Substitutions in a minibinder against a questin oxidase family protein

The target is a questin oxidase family protein from unclassified Roseateles, possibly a single domain of it.

Target sequence: MQHAARLPGFDGYVERPRLTLDALAEASLAVYLTRHQFAALHLVTGTHALRVLLEAAASRGLEVDEGQVLRTAWRAWLGTYLSELRPAPAWALVQAGQAAEDDWTRALPSLHASMNDHRIKVADAAREEWRHRGWPGYALCLRAEGAAK

Starting minibinder sequence: MEDRERDLEEKINFIRILMFFILEELAYLYRQRRKSGNDGNPRLRRMIRELLRYVLRVLDFMSELIKELDPEDREELRKDRKVLKAFYNLFEE

Predicted structure:
């Protein structure tokens, strides 16, 4: 409660000790797992993109204010979330079940047969994010393929 | 007055969502360039050039929008613009 950020657009939705990329990734996955909609997909892929860009900037010695990047990203995240009728995040699903590399290997034939670039994109992002943090809920993104509706 | 403030807030929200999309494309093209090396695929170089050109137009739009904002909102959008500019610079040289 008293750790809620005073950042614009952060109040009233997330009560975390501080805004971090992992916190944003967790929220993104939780929201995506509630609804498998196109905009919610971009919460997962967009958060992964931030990880890629921040790592790239660091590797090239480009000075980037990570705190501002996260505040900017949070505001964009919130805008996307509010546009999707504010689905209740499925927090419990983030760490539910099990995930292994083979989950992605088994999903590849179906993903390629779909020819759905967005499904392939989210599967890739989920795989890399799972490798980073180990949340089994990322494997549920593969079974959420029925959200192609 | 209230209509103007609502319109500005909507523009700011659009810009932030647009930034999220842009950052996603920047990350994708950055990864593709690393995979192909510095010689690069001509198509990939064209895609990067076109995206960076679009980013410059968004940065210009943000500059114009900043002029219409109250001081607190102006400062935050200026910081947002700086973030986008920093990632644009990732592709220079």
């Amino acid at each position: 409660m008293q750790h809620a950020a005073r950042l614009p657009g952060f109040d009233g939705y997330v009560e975390r000790p501080r805004l971090t990329l992992d916190a944003l990734a967790e929220a993104s996955l939780a929201v995506y797992l509630t609804r498998h909609q196109f905009a919610a997909l971009h919460l997962v892929t967009g958060t992964h993109a931030l990880r890629v860009l921040l790592e790239a900037a660091a590797s090239r010695g480009l000075e980037v204010d990570e705190g501002q990047v996260l505040r900017t990203a949070w505001r964009a995240w919130l805008g996307t979330y509010l546009s999707e009728l504010r689905p209740a995040p499925a927090w419990a699903l983030v760490q539910a079940g099990q995930a292994a590399e083979d989950d992605w290997t088994r999903a590849l034939p179906s993903l390629h047969a779909s020819m759905n670039d967005h499904r392939i994109k989210v599967a890739d992002a989920a795989r890399e994010e799972w490798r980073h943090r180990g949340w089994p809920g990322y494997a549920l993104c593969l079974r959420a393929e029925g959200a192609a509706k | 007055m209230e209509d103007r403030e609502r319109d500005l807030e909507e523009k700011i929200n659009f810009i932030r969502i647009l930034m999220f999309f842009i950052l996603e494309e920047l990350a994708y093209l950055y990864r593709q360039r690393r995979k192909s090396g510095n010689d690069g695929n001509p198509r990939l170089r064209r895609m990067i050039r076109e995206l960076l050109r679009y980013v410059l137009r968004v940065l210009d739009f943000m500059s114009e929008l900043i002029k219409e904002l109250d001081p607190e909102d102006r400062e935050e959008l200026r910081k947002d613009r700086k973030v986008l500019k920093a990632f644009y610079n990732l592709f220079e040289e």

All structures and outcomes here are computer predictions, with no experiment to confirm them.

1. A86S, in the binder's third helix, is computed to be highly unfavorable. A86 grazes the target's L62 and V64, whereas serine grazes only L62. Elsewhere, binder I17 and L90 pick up target T80 and A57. A hydroxyl may be poorly suited to this nonpolar loop patch, although such small contact changes hardly explain so large a loss. The starting design remains the running best.

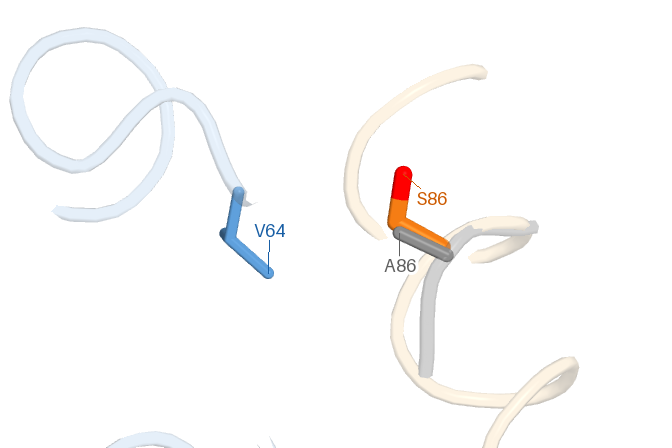
A86S beside target V64, with the old side chain in gray, the new one in orange and target residues in blue. In every panel, a dashed line is a polar contact in that particular model; the discussion ignores those that don't recur across predictions.

2. With E76D, also in the third helix, predicted binding is much weaker. E76 packs against the target's R75 and forms a salt bridge with it. The shorter aspartate keeps both interactions, adding a salt bridge to target R71 and a backbone hydrogen bond to Q68. These contacts do not explain the loss, a reminder that extra contacts need not improve a design. E76 stays.

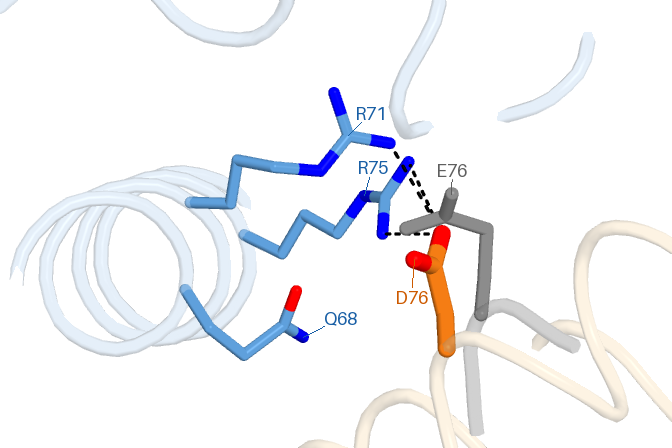
E76D with target Q68, R71 and R75.

3. Combining F20I, E25D and A27P in the first helix brings a large predicted loss. Originally, F20 rests on target L43, G46 and A76, E25 pairs with K121, and A27 fits against A49, V52 and L53. The variant cannot be placed reliably on the target. Proline is a plausible culprit because it disrupts helical hydrogen bonding, but its effect cannot be separated from the others. All three are dropped.

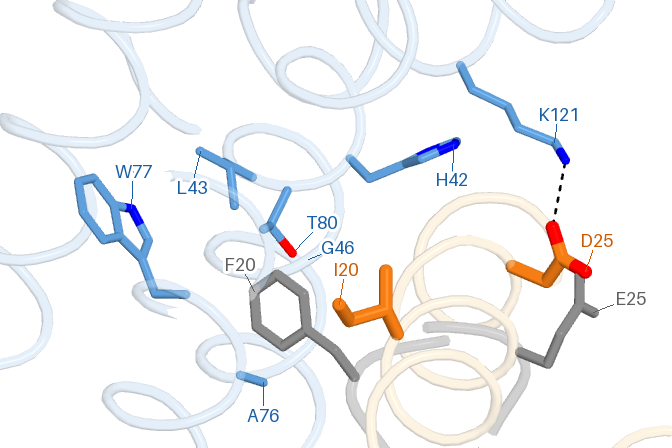
F20I and E25D with target residues including L43, G46, A76 and K121.

4. R16K, F20W and L26K together underperform badly in silico. Binder position 16 keeps its packing on target R75 but loses A76. The larger W20 hydrogen-bonds to the backbone of target H42 and extends its packing to H42, T47, A73 and W77. K26 only brushes target L53, where leucine packs. Crowding by tryptophan or a charge beside a nonpolar surface could be responsible, and the set is discarded.

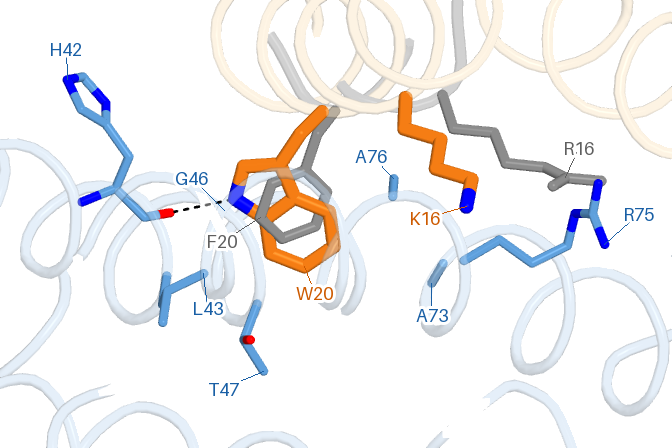
F20W and R16K with target residues including H42, G46, R75 and A76.

5. With R16K alone, predicted affinity increases. R16 sits close to the target's R75, a like charge. Lysine still lies against R75, but also packs on target T72 and hydrogen-bonds to it. Binder N13 gains a hydrogen bond to R75 and binder R31 a salt bridge to E128, while binder E76 gives up its salt bridge to R75. The slimmer side chain may let this polar region settle more comfortably. The result also suggests that the loss in round 4 involves F20W, L26K or both. This variant becomes the running best.

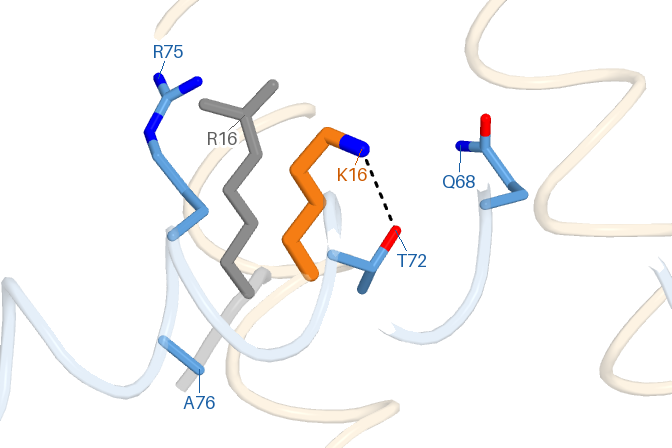
R16K with target Q68, T72, R75 and A76.

6. E93N, at the binder's C-terminus, leaves predicted binding about the same. E93 packs on the target's R60 and forms a salt bridge with it, while asparagine makes only glancing contact. A charge pair at a chain end is probably mobile and well hydrated, which would limit its value. The running best keeps E93.

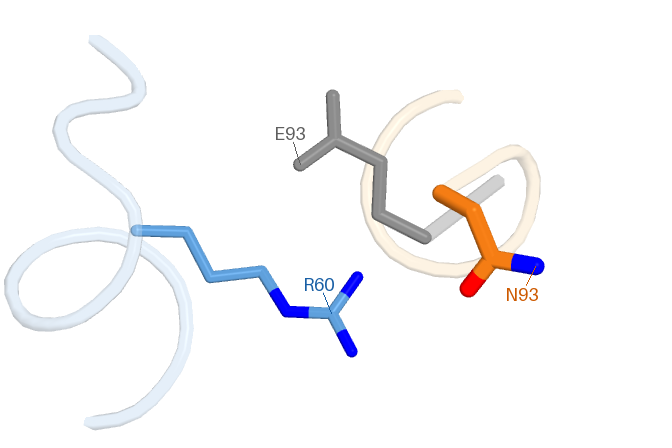
E93N beside target R60.

7. The combination of N13D, L23I and E76A is computed to be unfavorable. N13 loses its hydrogen bond to target R75, and the branched I23 packs on target A49 and L50 instead of L50 and L53. Alanine cannot supply the hydrogen bonds to target Q68 or the salt bridge to R71 that E76 makes in the running best. Binder K16 also loses its bond to T72. The thinner polar network may account for the loss, though no single substitution can be blamed. None is kept.

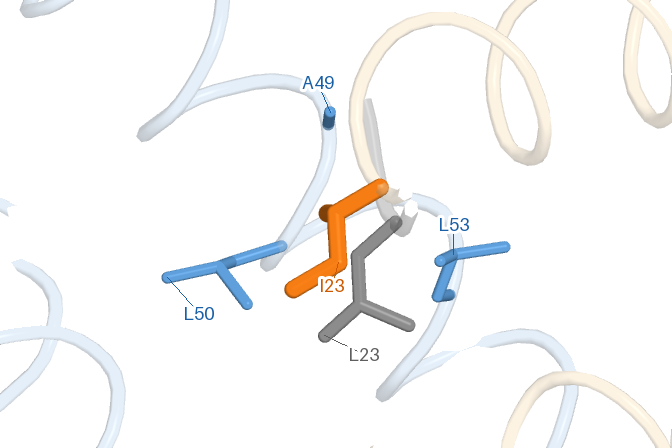
L23I with target A49, L50 and L53.

8. Predicted affinity decreases sharply with F20D, E24K and V83A, and no dependable complex emerges. In the running best, F20 covers target G46, A73 and A76, and V83 packs on V64, Q68 and V69. Binder E24 hydrogen-bonds to target H42 and T45 and pairs with K121. The substitutions would put a charge on a nonpolar patch, bring a lysine toward another lysine and reduce packing. Any of these could matter, and the running best is unchanged.

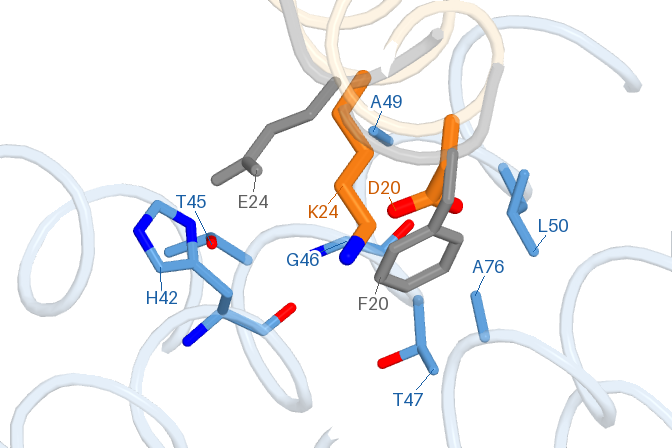
E24K and F20D laid onto the earlier design's pose, with target residues including H42, T45, G46 and A76.

9. E76W gives a predicted loss. Tryptophan lies against the target's R75 in place of glutamate's polar links to Q68 and R71. The binder shifts, and its N13 and K16 lose their hydrogen bonds to target R75 and T72. A bulky ring seems to fit this polar region less well than glutamate, so E76 is retained.

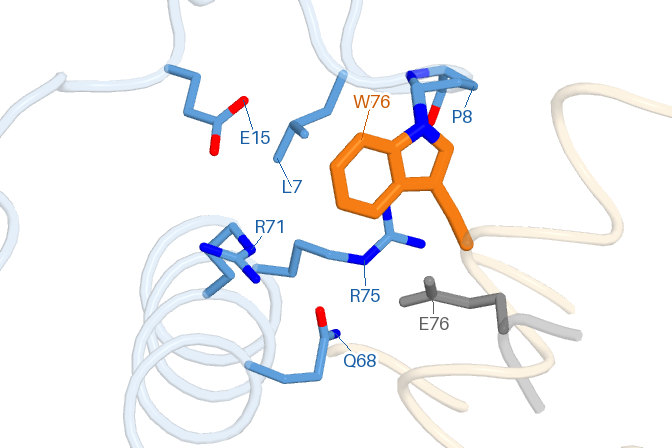
E76W with target residues including Q68, R71 and R75.

10. M19R, E76N and D80G make predicted binding far weaker. Beforehand, M19 merely grazes target T72, E76 engages Q68 and R71, and D80 hydrogen-bonds to Q68 and T72. The variant's position on the target is too uncertain to assign contacts. Removing two acids and adding an arginine may be costly near target R71 and R75, and glycine can also destabilize a helix. The set is not carried forward.

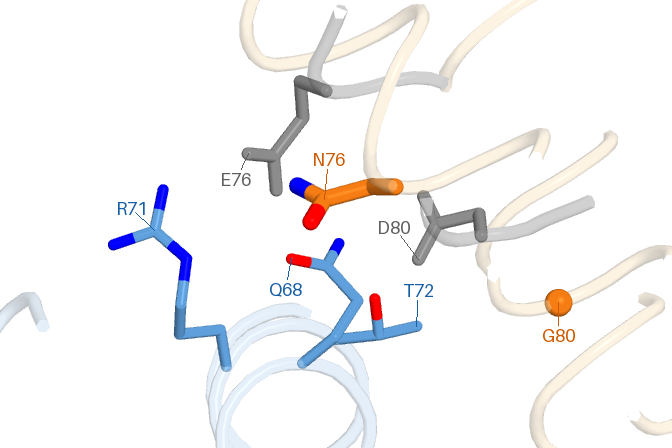
E76N and D80G laid onto the earlier design's pose, with target Q68, R71 and T72.

11. A variant with N13G, F20Y and L26F underperforms in silico. Glycine gives up the hydrogen bond from N13 to target R75. Y20 keeps phenylalanine's packing and adds a hydrogen bond to the backbone of target H42, while F26 rests on L53 as leucine does. Farther away, binder F87 loses target L54 and V69, and binder L90 loses A56. As in round 4, a new bond to H42 is not enough to offset the accompanying changes. The running best stands.

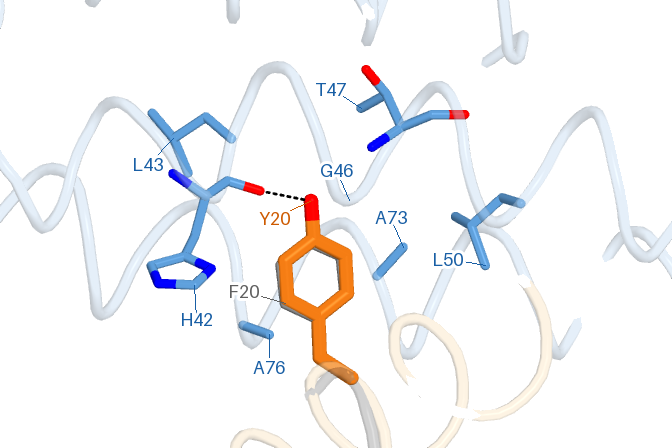
F20Y with target residues including H42, G46, A73 and A76.

12. L23N, E24D and A86V together are computed to be favorable. N23 still packs on target L50 and L53, despite being polar. D24 preserves the hydrogen bonds to target H42 and T45 and the salt bridge to K121, and adds a hydrogen bond to the backbone of G46. V86 packs against target L62 and V64, which alanine only skims. Binder F20 regains target L43, although binder F87 loses L54 and V69. A closer-fitting acid and better nonpolar filling, consistent with serine's poor showing in round 1, are plausible reasons, but neither is tested alone. All three join R16K in the running best.

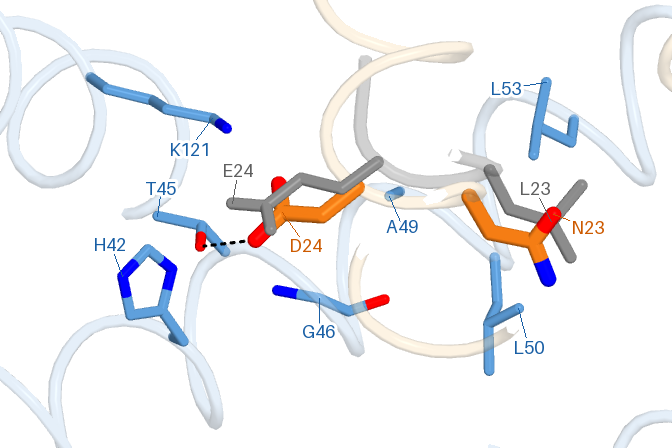
E24D and L23N with target residues including H42, T45, G46, L50, L53 and K121.

13. L26M makes no appreciable difference to predicted affinity. Methionine touches target L53 more lightly than leucine, while binder F87 recovers its contact with L54. Position 26 appears able to take another flexible nonpolar side chain without close packing. L26 stays.

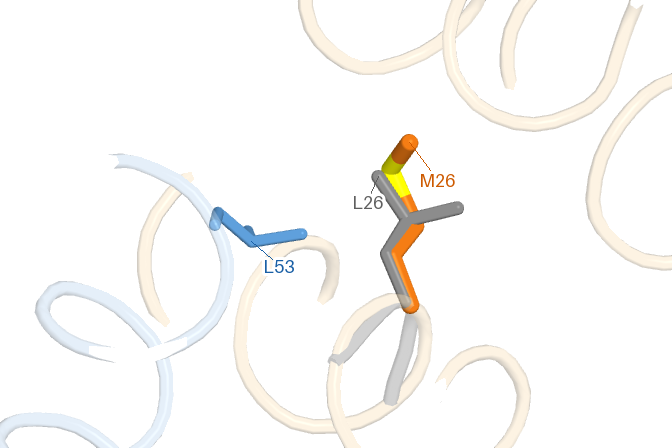
L26M beside target L53.

14. R31S, in the first helix, is computed to be roughly neutral. Arginine packs on target V52 and forms a salt bridge with E128, whereas serine just grazes V52. As in round 6, losing a salt bridge costs little, perhaps because water satisfies the charges about as well. The running best keeps R31.

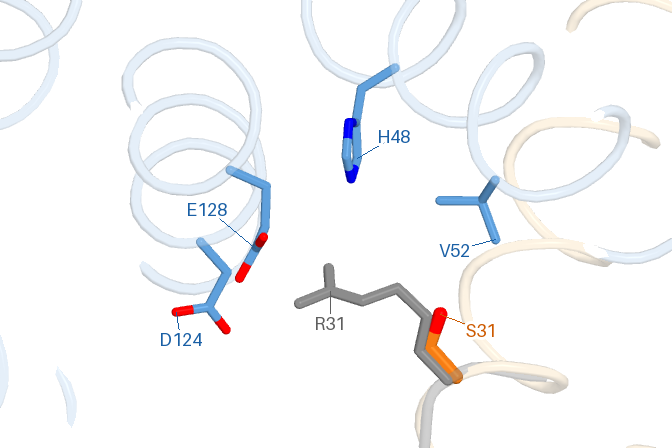
R31S with target H48, V52, D124 and E128.

15. A large predicted loss follows L26I, R31E and F87V. In the running best, L26 packs on target L53, R31 meets V52 and E128, and F87 packs on L53 and V64. No trustworthy arrangement is found for the variant. Round 14 shows that the arginine is dispensable, but glutamate could actively repel target D124 and E128. The smaller V87 could also leave a gap. These possibilities remain unresolved, and the substitutions are dropped.

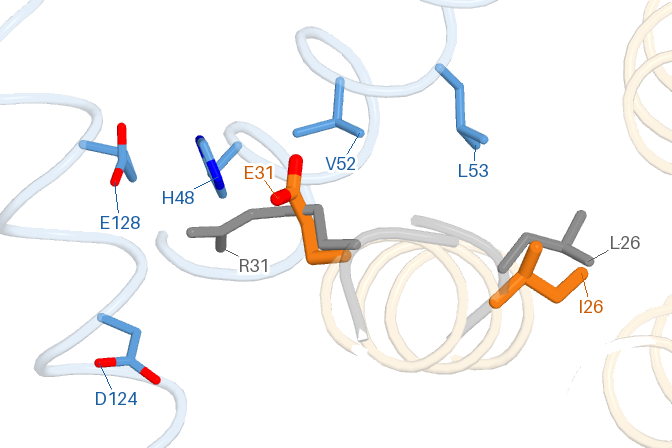
R31E and L26I with target H48, V52, L53, D124 and E128.

16. Y28T, E76N and F87L underperform by a wide margin in silico. Before the change, Y28 lies against target K121, E76 hydrogen-bonds to Q68, and F87 covers L53 and V64. Again the binder cannot be positioned with confidence. Losing two aromatic rings and an acid may strip too much from the interface, though their separate costs are unknown. None is adopted.

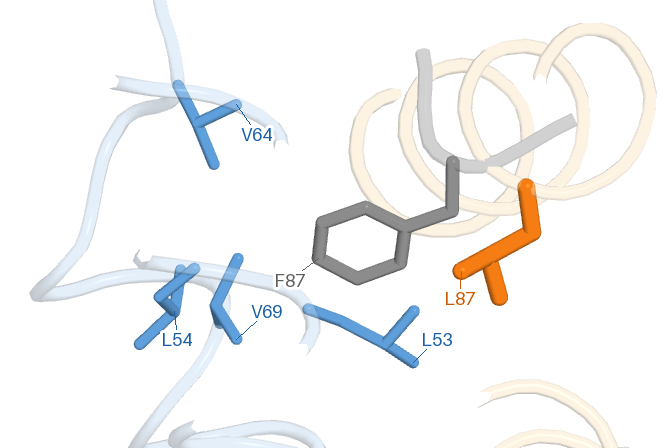
F87L with target L53, L54, V64 and V69.

The best design overall comes from round 12 and carries R16K, L23N, E24D and A86V. It outperforms the starting design in silico, and its interface is predicted with confidence.

Final sequence: MEDRERDLEEKINFIKILMFFINDELAYLYRQRRKSGNDGNPRLRRMIRELLRYVLRVLDFMSELIKELDPEDREELRKDRKVLKVFYNLFEE

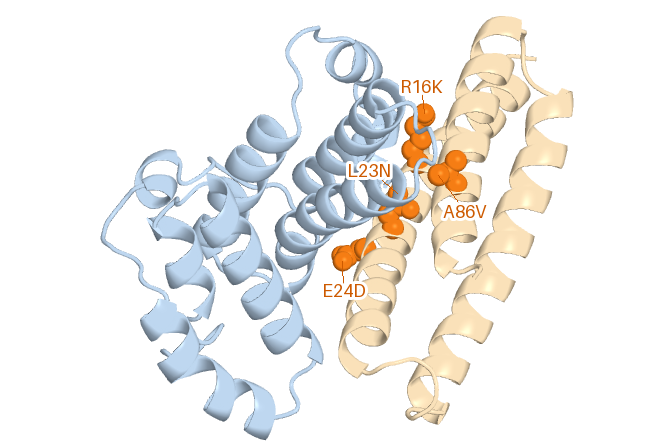
The whole final complex, with the target in pale blue, the binder in pale orange and side chains that differ from the start as orange spheres.

The predictions favor a binder whose first and third helices cover the target's nonpolar surface and place polar groups alongside it. On the first helix, F20 lies over target L43, G46, A73 and A76, and the small A27 fits against A49, V52 and L53. On the third, V83, V86, F87 and L90 supply nonpolar packing from target L53 to L62, V64 and V69. Every variant that replaces F20 or F87 fares worse, though each also carries other substitutions.

Among polar positions, the predictions favor lysine over arginine at binder 16, near target T72 and R75, and glutamate over aspartate or tryptophan at 76, near Q68. The best design also has an acid at 24 facing target H42, T45 and K121, along with N13 bonded to R75 and D80 to Q68 and T72. The salt bridges from binder 31 and 93 appear optional, and position 26 tolerates methionine.

The predictions argue against serine at binder 86. Less certainly, because the evidence comes from combined substitutions, they discourage charges on nonpolar patches, charge reversals at 24 or 31, smaller side chains at 87, and proline or glycine within the contacting helices.